# Side-chain replacements in a minibinder against an NTF2 family protein

The target is a nuclear transport factor 2 family protein from Actinospicaceae.

Target sequence: MEGTQTEATQTEAAEDAALERYLGVWAIADDAKRHDAVAALWSADGVEFVEGARFEGRARIADRVKEAHDAFVATGRYIVGWDNDLSVHGDVLRFTIHLAEPVAGDRPGEVAWAARVFLLLDEHGLVQQSYQLTVKPLPVS

Starting binder: RRRAWFEDYDLEYPVSPRSLEQYIPFLRDIIARKLKSGSPRSKESLEALQEFLEQLEEALEQLRRR

Folding the sequences together gives this model.
């Protein structure tokens, strides 16, 4: 189901941009490019929430993004994806993000971790608040 | 109507009481500001945010009962 509205053409571009940037930010290895991507995605006072942890402001959010990238993406163990389930309600975006194993031949990559995502956008289309609620935890190591 | 996000949270560790206790007051504050705003975008998102808050509050109550 699409959350499109008639007046939403310019809003759709901002929403699509926020979604694309959120999905891609975890794959950035270069520190300067990561900081630029975080600044292009979160507002200056933006907050990211993950399982009770709170990362306030772009610097703290960039540190969280780097930690996740280095732990799960940089090694090639997982690929960031999403479930094609975007819902848009005004300035709120809701979708499911996941980490999947790489595709091997004809076998699709298995989802190893997934979270429901909530993004609250500000009047400029930047994320004021984001939240990850894990719905498929990584296996205990 | 849409399913609640937490209808699938019967996984062993989908949500912690700590994360809910930290987030719920923040979400309430955002909702309060949107109620005062009256802008068209604020009105459109308000129903979704209120539904989300109710779901988080219910999840916290369920986790505390164990």
């Amino acid at each position: 189901m699409e959350g499109t509205q008639t007046e939403a053409t310019q809003t759709e571009a901002a929403e699509d941009a926020a979604l694309e940037r959120y999905l891609g930010v975890w794959a950035i290895a270069d520190d300067a490019k990561r900081h630029d991507a975080v600044a292009a995605l979160w507002s200056a006072d933006g907050v990211e929430f993950v399982e009770g942890a709170r990362f306030e402001g772009r610097a703290r959010i960039a540190d969280r993004v780097k930690e996740a990238h280095d732990a799960f993406v940089a090694t090639g163990r997982y690929i960031v994806g999403w479930d094609n389930d975007l819902s848009v309600h005004g300035d709120v975006l809701r979708f499911t993000i996941h980490l999947a194993e790489p595709v091997a031949g004809d076998r699709p990559g298995e989802v190893a971790w997934a979270a429901r995502v909530f993004l609250l956008l500000d009047e400029h289309g930047l994320v004021q608040q984001s939240y990850q609620l894990t719905v498929k935890p990584l296996p205990v190591s | 109507r849409r399913r609640a996000w937490f209808e699938d949270y019967d996984l062993e560790y989908p949500v912690s009481p700590r994360s809910l206790e930290q987030y719920i007051p923040f979400l309430r504050d955002i909702i309060a500001r949107k109620l005062k705003s009256g802008s068209p975008r604020s009105k459109e998102s308000l129903e979704a945010l209120q539904e989300f808050l109710e779901q988080l509050e219910e999840a916290l109550e369920q986790l505390r009962r164990r």

All structures and binding outcomes are computed predictions, not measurements.

## 1. L11Y/F52A

Binder loop residue L11 has no steady target contact, while F52, in helix 2, rests against target F118. The variant is predicted to underperform the starting design, which remains the incumbent. No reliable binding pose emerges. Removing the ring at position 52 may leave a hydrophobic gap, although L11Y could also contribute.

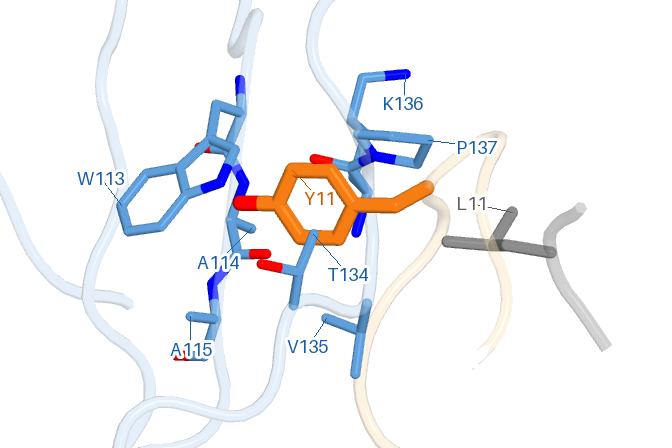
L11Y overlaid on the earlier pose near target T134, V135 and P137, with the old side chain gray, the new orange and target residues blue. In every panel, a dashed line is a polar contact in that particular model; some don't hold up in repeat predictions, and the text doesn't count them.

## 2. F6L

Binder loop residue F6 lacks a consistent target contact. The models mark F6L as probably neutral, and it is not kept. Leucine only grazes target R116, suggesting that the ring contributes little.

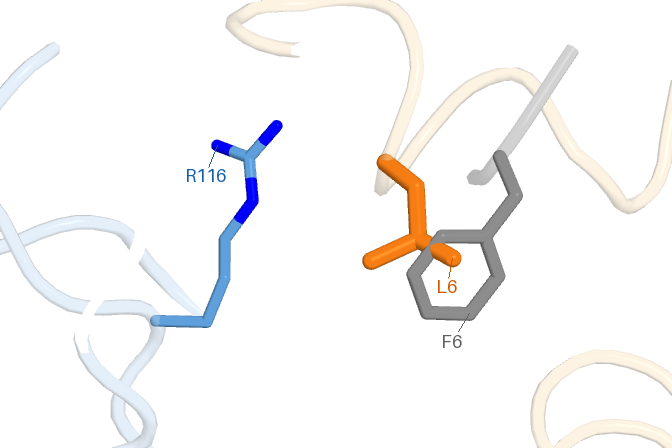
F6L beside target R116.

## 3. P14Y

Binder loop residue P14 brushes target E51, T134 and V135. The prediction for P14Y is a probable improvement, and it becomes the incumbent. Tyrosine lies against target T134, V135 and P137, plausibly covering surface that proline cannot reach. Binder Y23 also gains a hydrogen bond to the target G52 backbone, and binder F52 meets target L133.

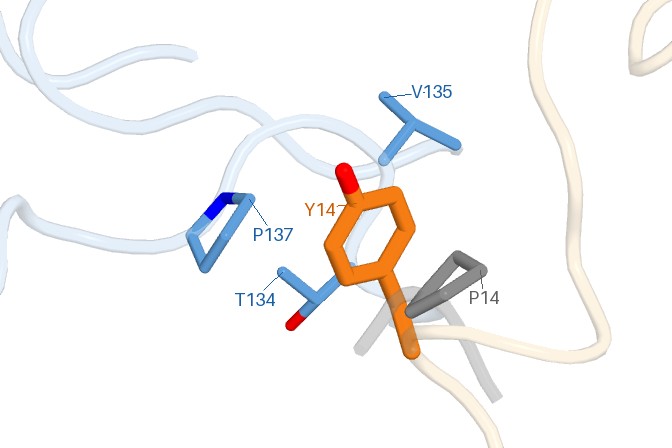
P14Y with target T134, V135 and P137.

## 4. I30L/K34V/R41P

In binder helix 1, I30 contacts target L120 and Q129, and K34 forms a salt bridge with target D91, which binder loop residue R41 also touches. With these replacements, the computed verdict is severe impairment, and the incumbent stands. No credible pose is found. Losing both positive charges near the aspartate is a plausible cause, but the individual effects are unresolved.

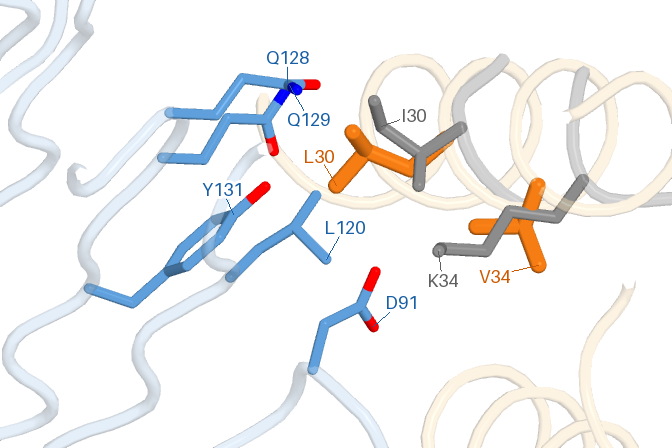
I30L/K34V overlaid on the earlier pose near target D91, L120 and Q129.

## 5. S45T

S45, in binder helix 2, hydrogen-bonds to target D91 and contacts target V92. The variant is predicted to far outperform the incumbent and replaces it. Threonine bonds to the target D91 backbone, and its methyl group may help orient the hydroxyl.

Distant changes may matter too. Binder Y13 gains packing against target L133 and V135, and binder Y14 forms a backbone-to-backbone hydrogen bond with target T134. Binder Y23 loses its bond to target G52, and binder W5 and F6 shed contacts.

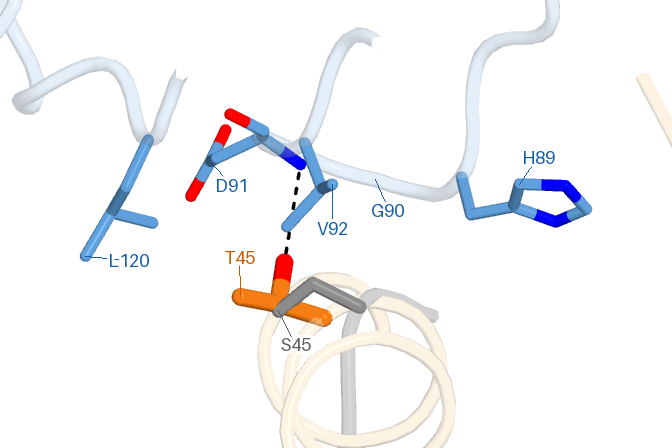
S45T with target G90, D91 and V92.

## 6. R1S

The binder's N-terminal R1 lies against target V88. R1S is probably neutral in the models and is not adopted. Serine makes no lasting contact, so the terminal interaction appears dispensable.

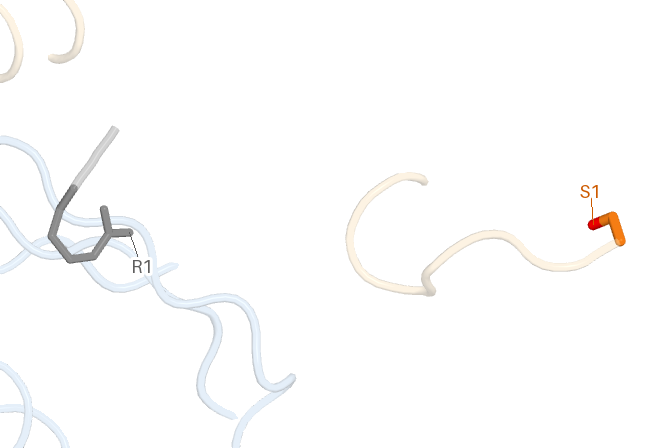
R1S, with no target residue close enough to draw.

## 7. Q22N

Q22, in binder helix 1, lightly touches target G52 and R54. The predicted result is a probable draw, leaving the incumbent in place. Binder N22 and Y23 gain hydrogen bonds to the target G52 backbone, but binder Y13 loses packing and Y14 its backbone bond. These changes may cancel.

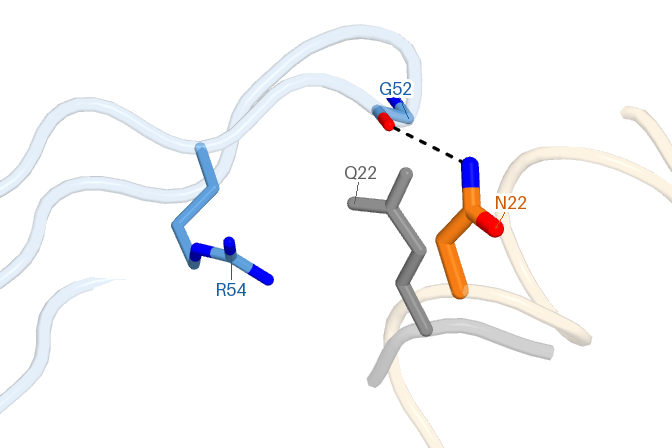
Q22N with target G52 and R54.

## 8. Q55E

Q55, in binder helix 2, has no stable target partner. With Q55E, binding is expected to improve, and the replacement is kept. Glutamate forms a salt bridge with target R94, while binder E51 loses its own. Position 55 may offer better geometry for pairing with this arginine.

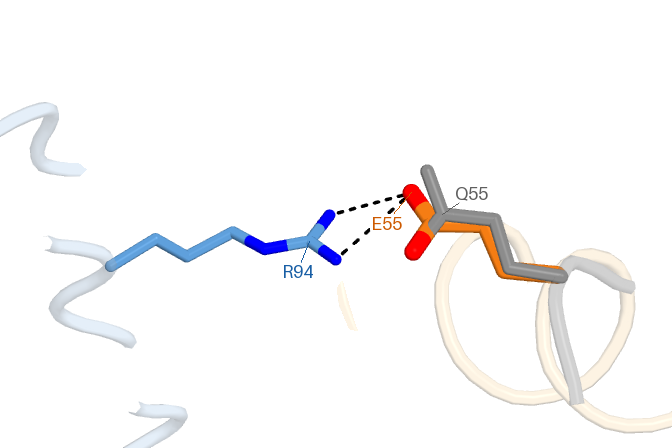
Q55E with target R94.

## 9. S19D

S19, in binder helix 1, hydrogen-bonds to the target G52 backbone. The variant is predicted to match the incumbent and is set aside. Aspartate retains contact but loses the bond, which binder Q22 now supplies, perhaps in compensation. Packing gains at binder L27 and I30 accompany losses at V15 and T45.

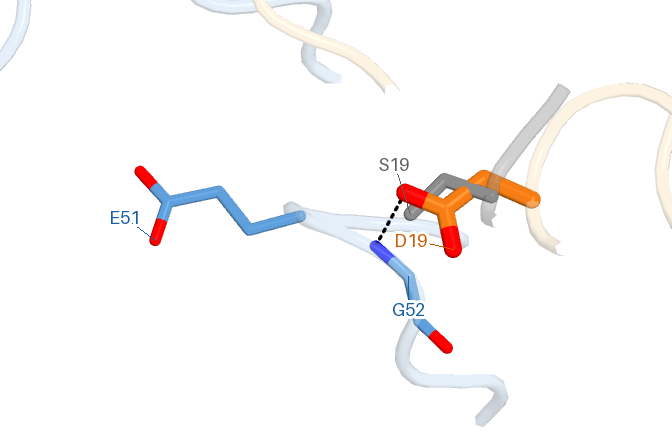
S19D with target E51 and G52.

## 10. W5M/Y9W

In the binder's N-terminal loop, W5 lies against target R94 and R116, while Y9 has no regular contact. The pair is modelled as probably neutral and is not retained. Methionine contacts target H89 and R94, and the new tryptophan skims target T96, apparently an even exchange.

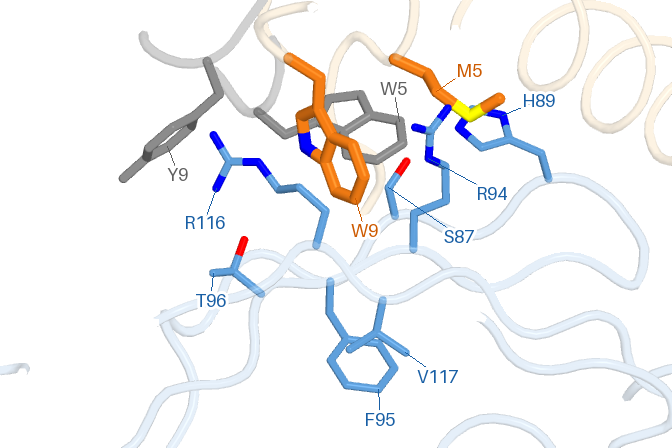
W5M/Y9W near target H89, R94, T96 and R116.

## 11. F26Y

F26, in binder helix 1, packs against target F49 and R54. The prediction is a probable tie, so phenylalanine stays. Tyrosine preserves both contacts and adds a hydrogen bond to target R54, which may merely replace bonds to water.

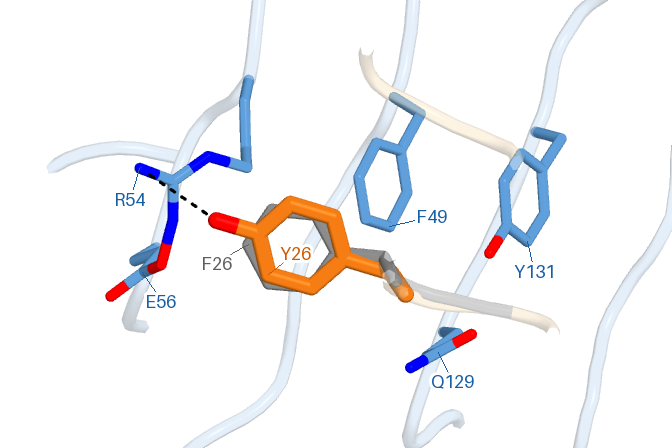
F26Y with target F49 and R54.

## 12. R1S/I30Y

Binder R1 now has no steady contact, and I30, in helix 1, touches target Q129. With R1S/I30Y, the computed verdict is improvement, and both are carried forward. Tyrosine packs against target L120 and hydrogen-bonds to target Q128. It probably supplies the gain, since serine remains unengaged and R1S alone is neutral in trial 6.

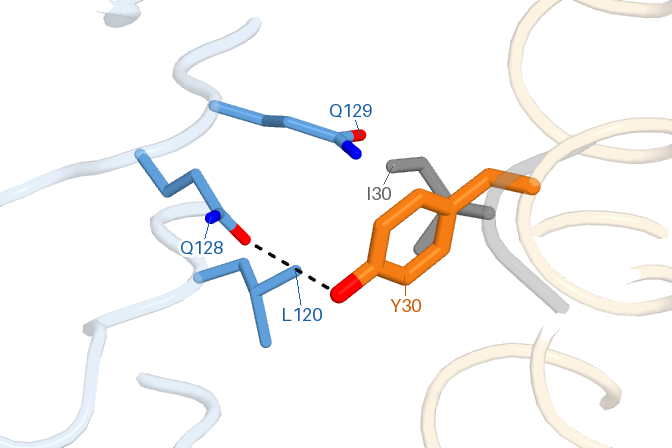
I30Y with target L120, Q128 and Q129.

## 13. V15I

Binder loop residue V15 rests on target L133. The variant is predicted to perform like the incumbent and is not kept. Isoleucine only brushes target E51, Q132 and L133, so the extra carbon seems to find no pocket. Binder W5 gains contact with target R94, while binder Y13 loses target R116.

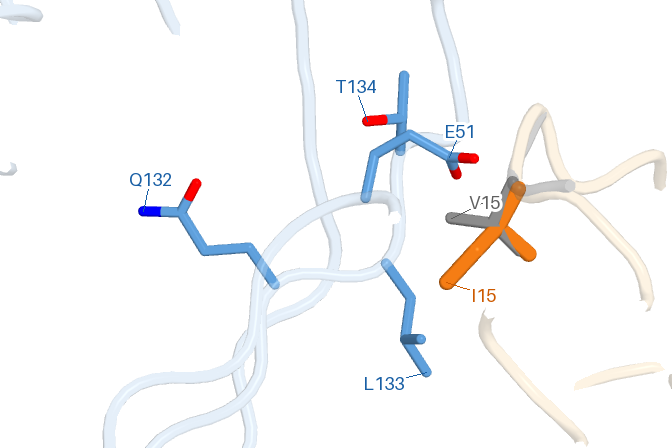
V15I with target E51, Q132 and L133.

## 14. Y13L/L56K

Binder loop residue Y13 covers target R116, L133 and V135, and L56, in helix 2, also contacts target L133. The models indicate a probably much weaker binder, which is discarded. Neither new residue holds a contact, and the pose shifts. Despite new packing by binder W5 and F26, binder Y14 and Y30 lose their hydrogen bonds. Stripping hydrophobic cover from target L133 may be responsible, though neither replacement is isolated.

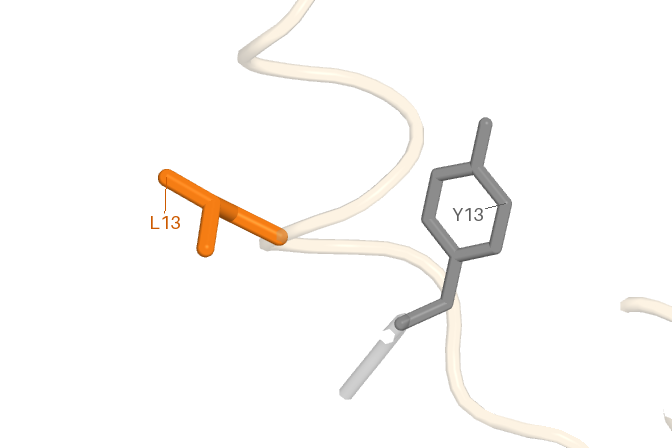
Y13L, with no target residue close enough to draw.

## 15. Y23P/F52Y/L53A

Y23, in binder helix 1, contacts target F49, Y131 and L133 and hydrogen-bonds to the target E51 backbone. In helix 2, F52 contacts target F118, Y131 and L133, while L53 has no steady partner. The prediction is a probable improvement, and all three are adopted.

Proline keeps the packing against target F49 and Y131, tyrosine contacts target R94, F118 and Y131, and alanine remains unengaged. Binder L20 takes over from L56 against target L133. The contacts do not clearly explain the gain, and no single replacement can be credited.

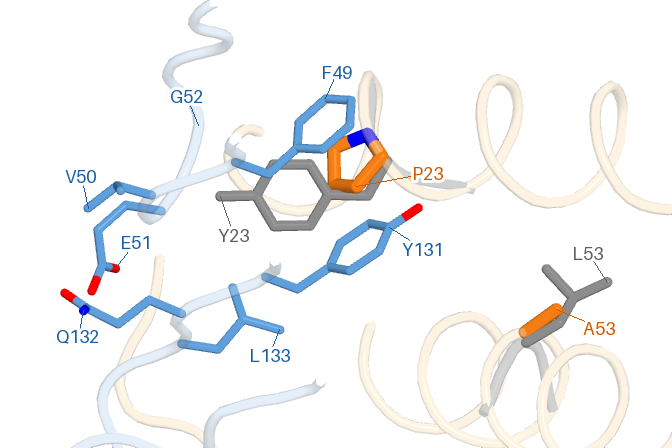
Y23P/L53A near target F49, E51, Y131 and L133.

## 16. R2Y/Y30F

Binder R2, near the N-terminus, has no persistent contact, while Y30 packs against target L120 and bonds to target Q128. With this pair, no change in binding is expected, and the incumbent stays. Position 2 remains free, and phenylalanine keeps the packing without the bond. The ring therefore seems more important than the hydroxyl at position 30.

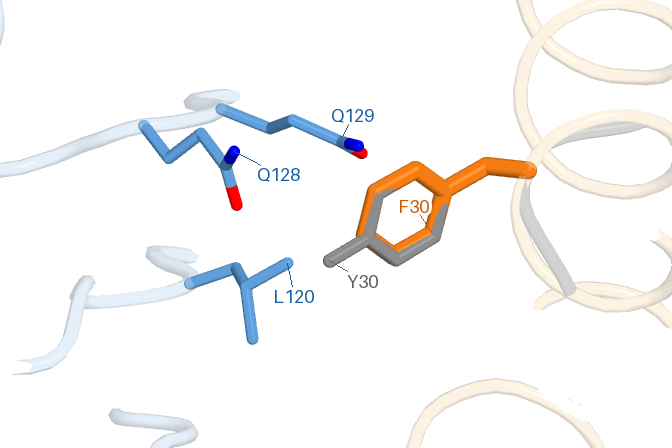
Y30F with target L120, Q128 and Q129.

## 17. L49A/E55N

In binder helix 2, L49 packs against target F118 and L120, and E55 pairs with target R94. The variant is predicted to fall far below the incumbent and is rejected. Alanine scarcely reaches target F118, and neutral asparagine only grazes target R94. Binder L20 and R41 also lose contacts. Both the hydrophobic gap and the missing salt bridge plausibly contribute.

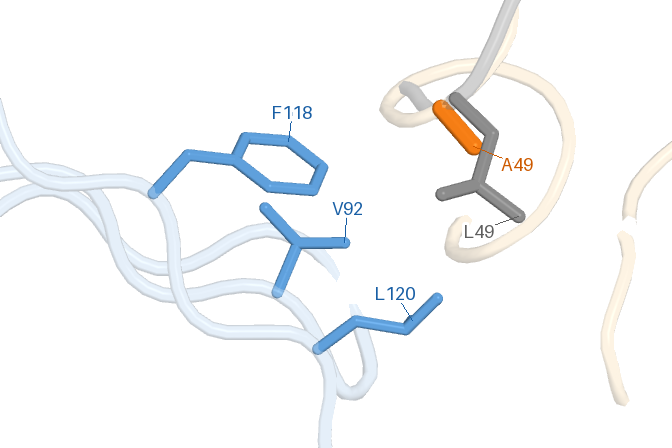
L49A with target V92, F118 and L120.

## Final design and target preferences

The best design, from trial 15, carries R1S/P14Y/Y23P/I30Y/S45T/F52Y/L53A/Q55E. It has a confidently modelled interface and is predicted to bind far better than the starting design.

Final binder: SRRAWFEDYDLEYYVSPRSLEQPIPFLRDYIARKLKSGSPRSKETLEALQEYAEELEEALEQLRRR

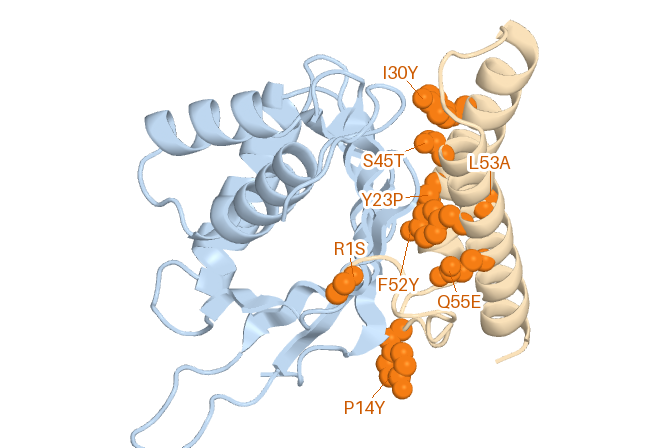
The final complex, with the target pale blue, the binder pale orange and side chains that differ from the start as orange spheres.

The predictions favor hydrophobic cover across the target's strands. Binder L49 and Y52 cover target F118, a ring at binder position 30 meets target L120, and binder P23 and F26 cover target F49. At the edge, binder Y13 and L20 lie against target L133, while binder Y14 reaches target V135 and P137.

Favored polar partners are threonine at binder position 45 for the target D91 backbone and glutamate at 55 for target R94. Binder R41 adds a salt bridge to target D91 and hydrogen bonds to target Q128 and the L121 backbone.

Hydroxyls on the rings at binder positions 26 and 30 appear optional, and the N-terminal residues tolerate the replacements tried. The predictions argue against shrinking binder residues 13, 49 and 52 or removing the charges facing target D91 and R94, although these cautions all rest on combined replacements.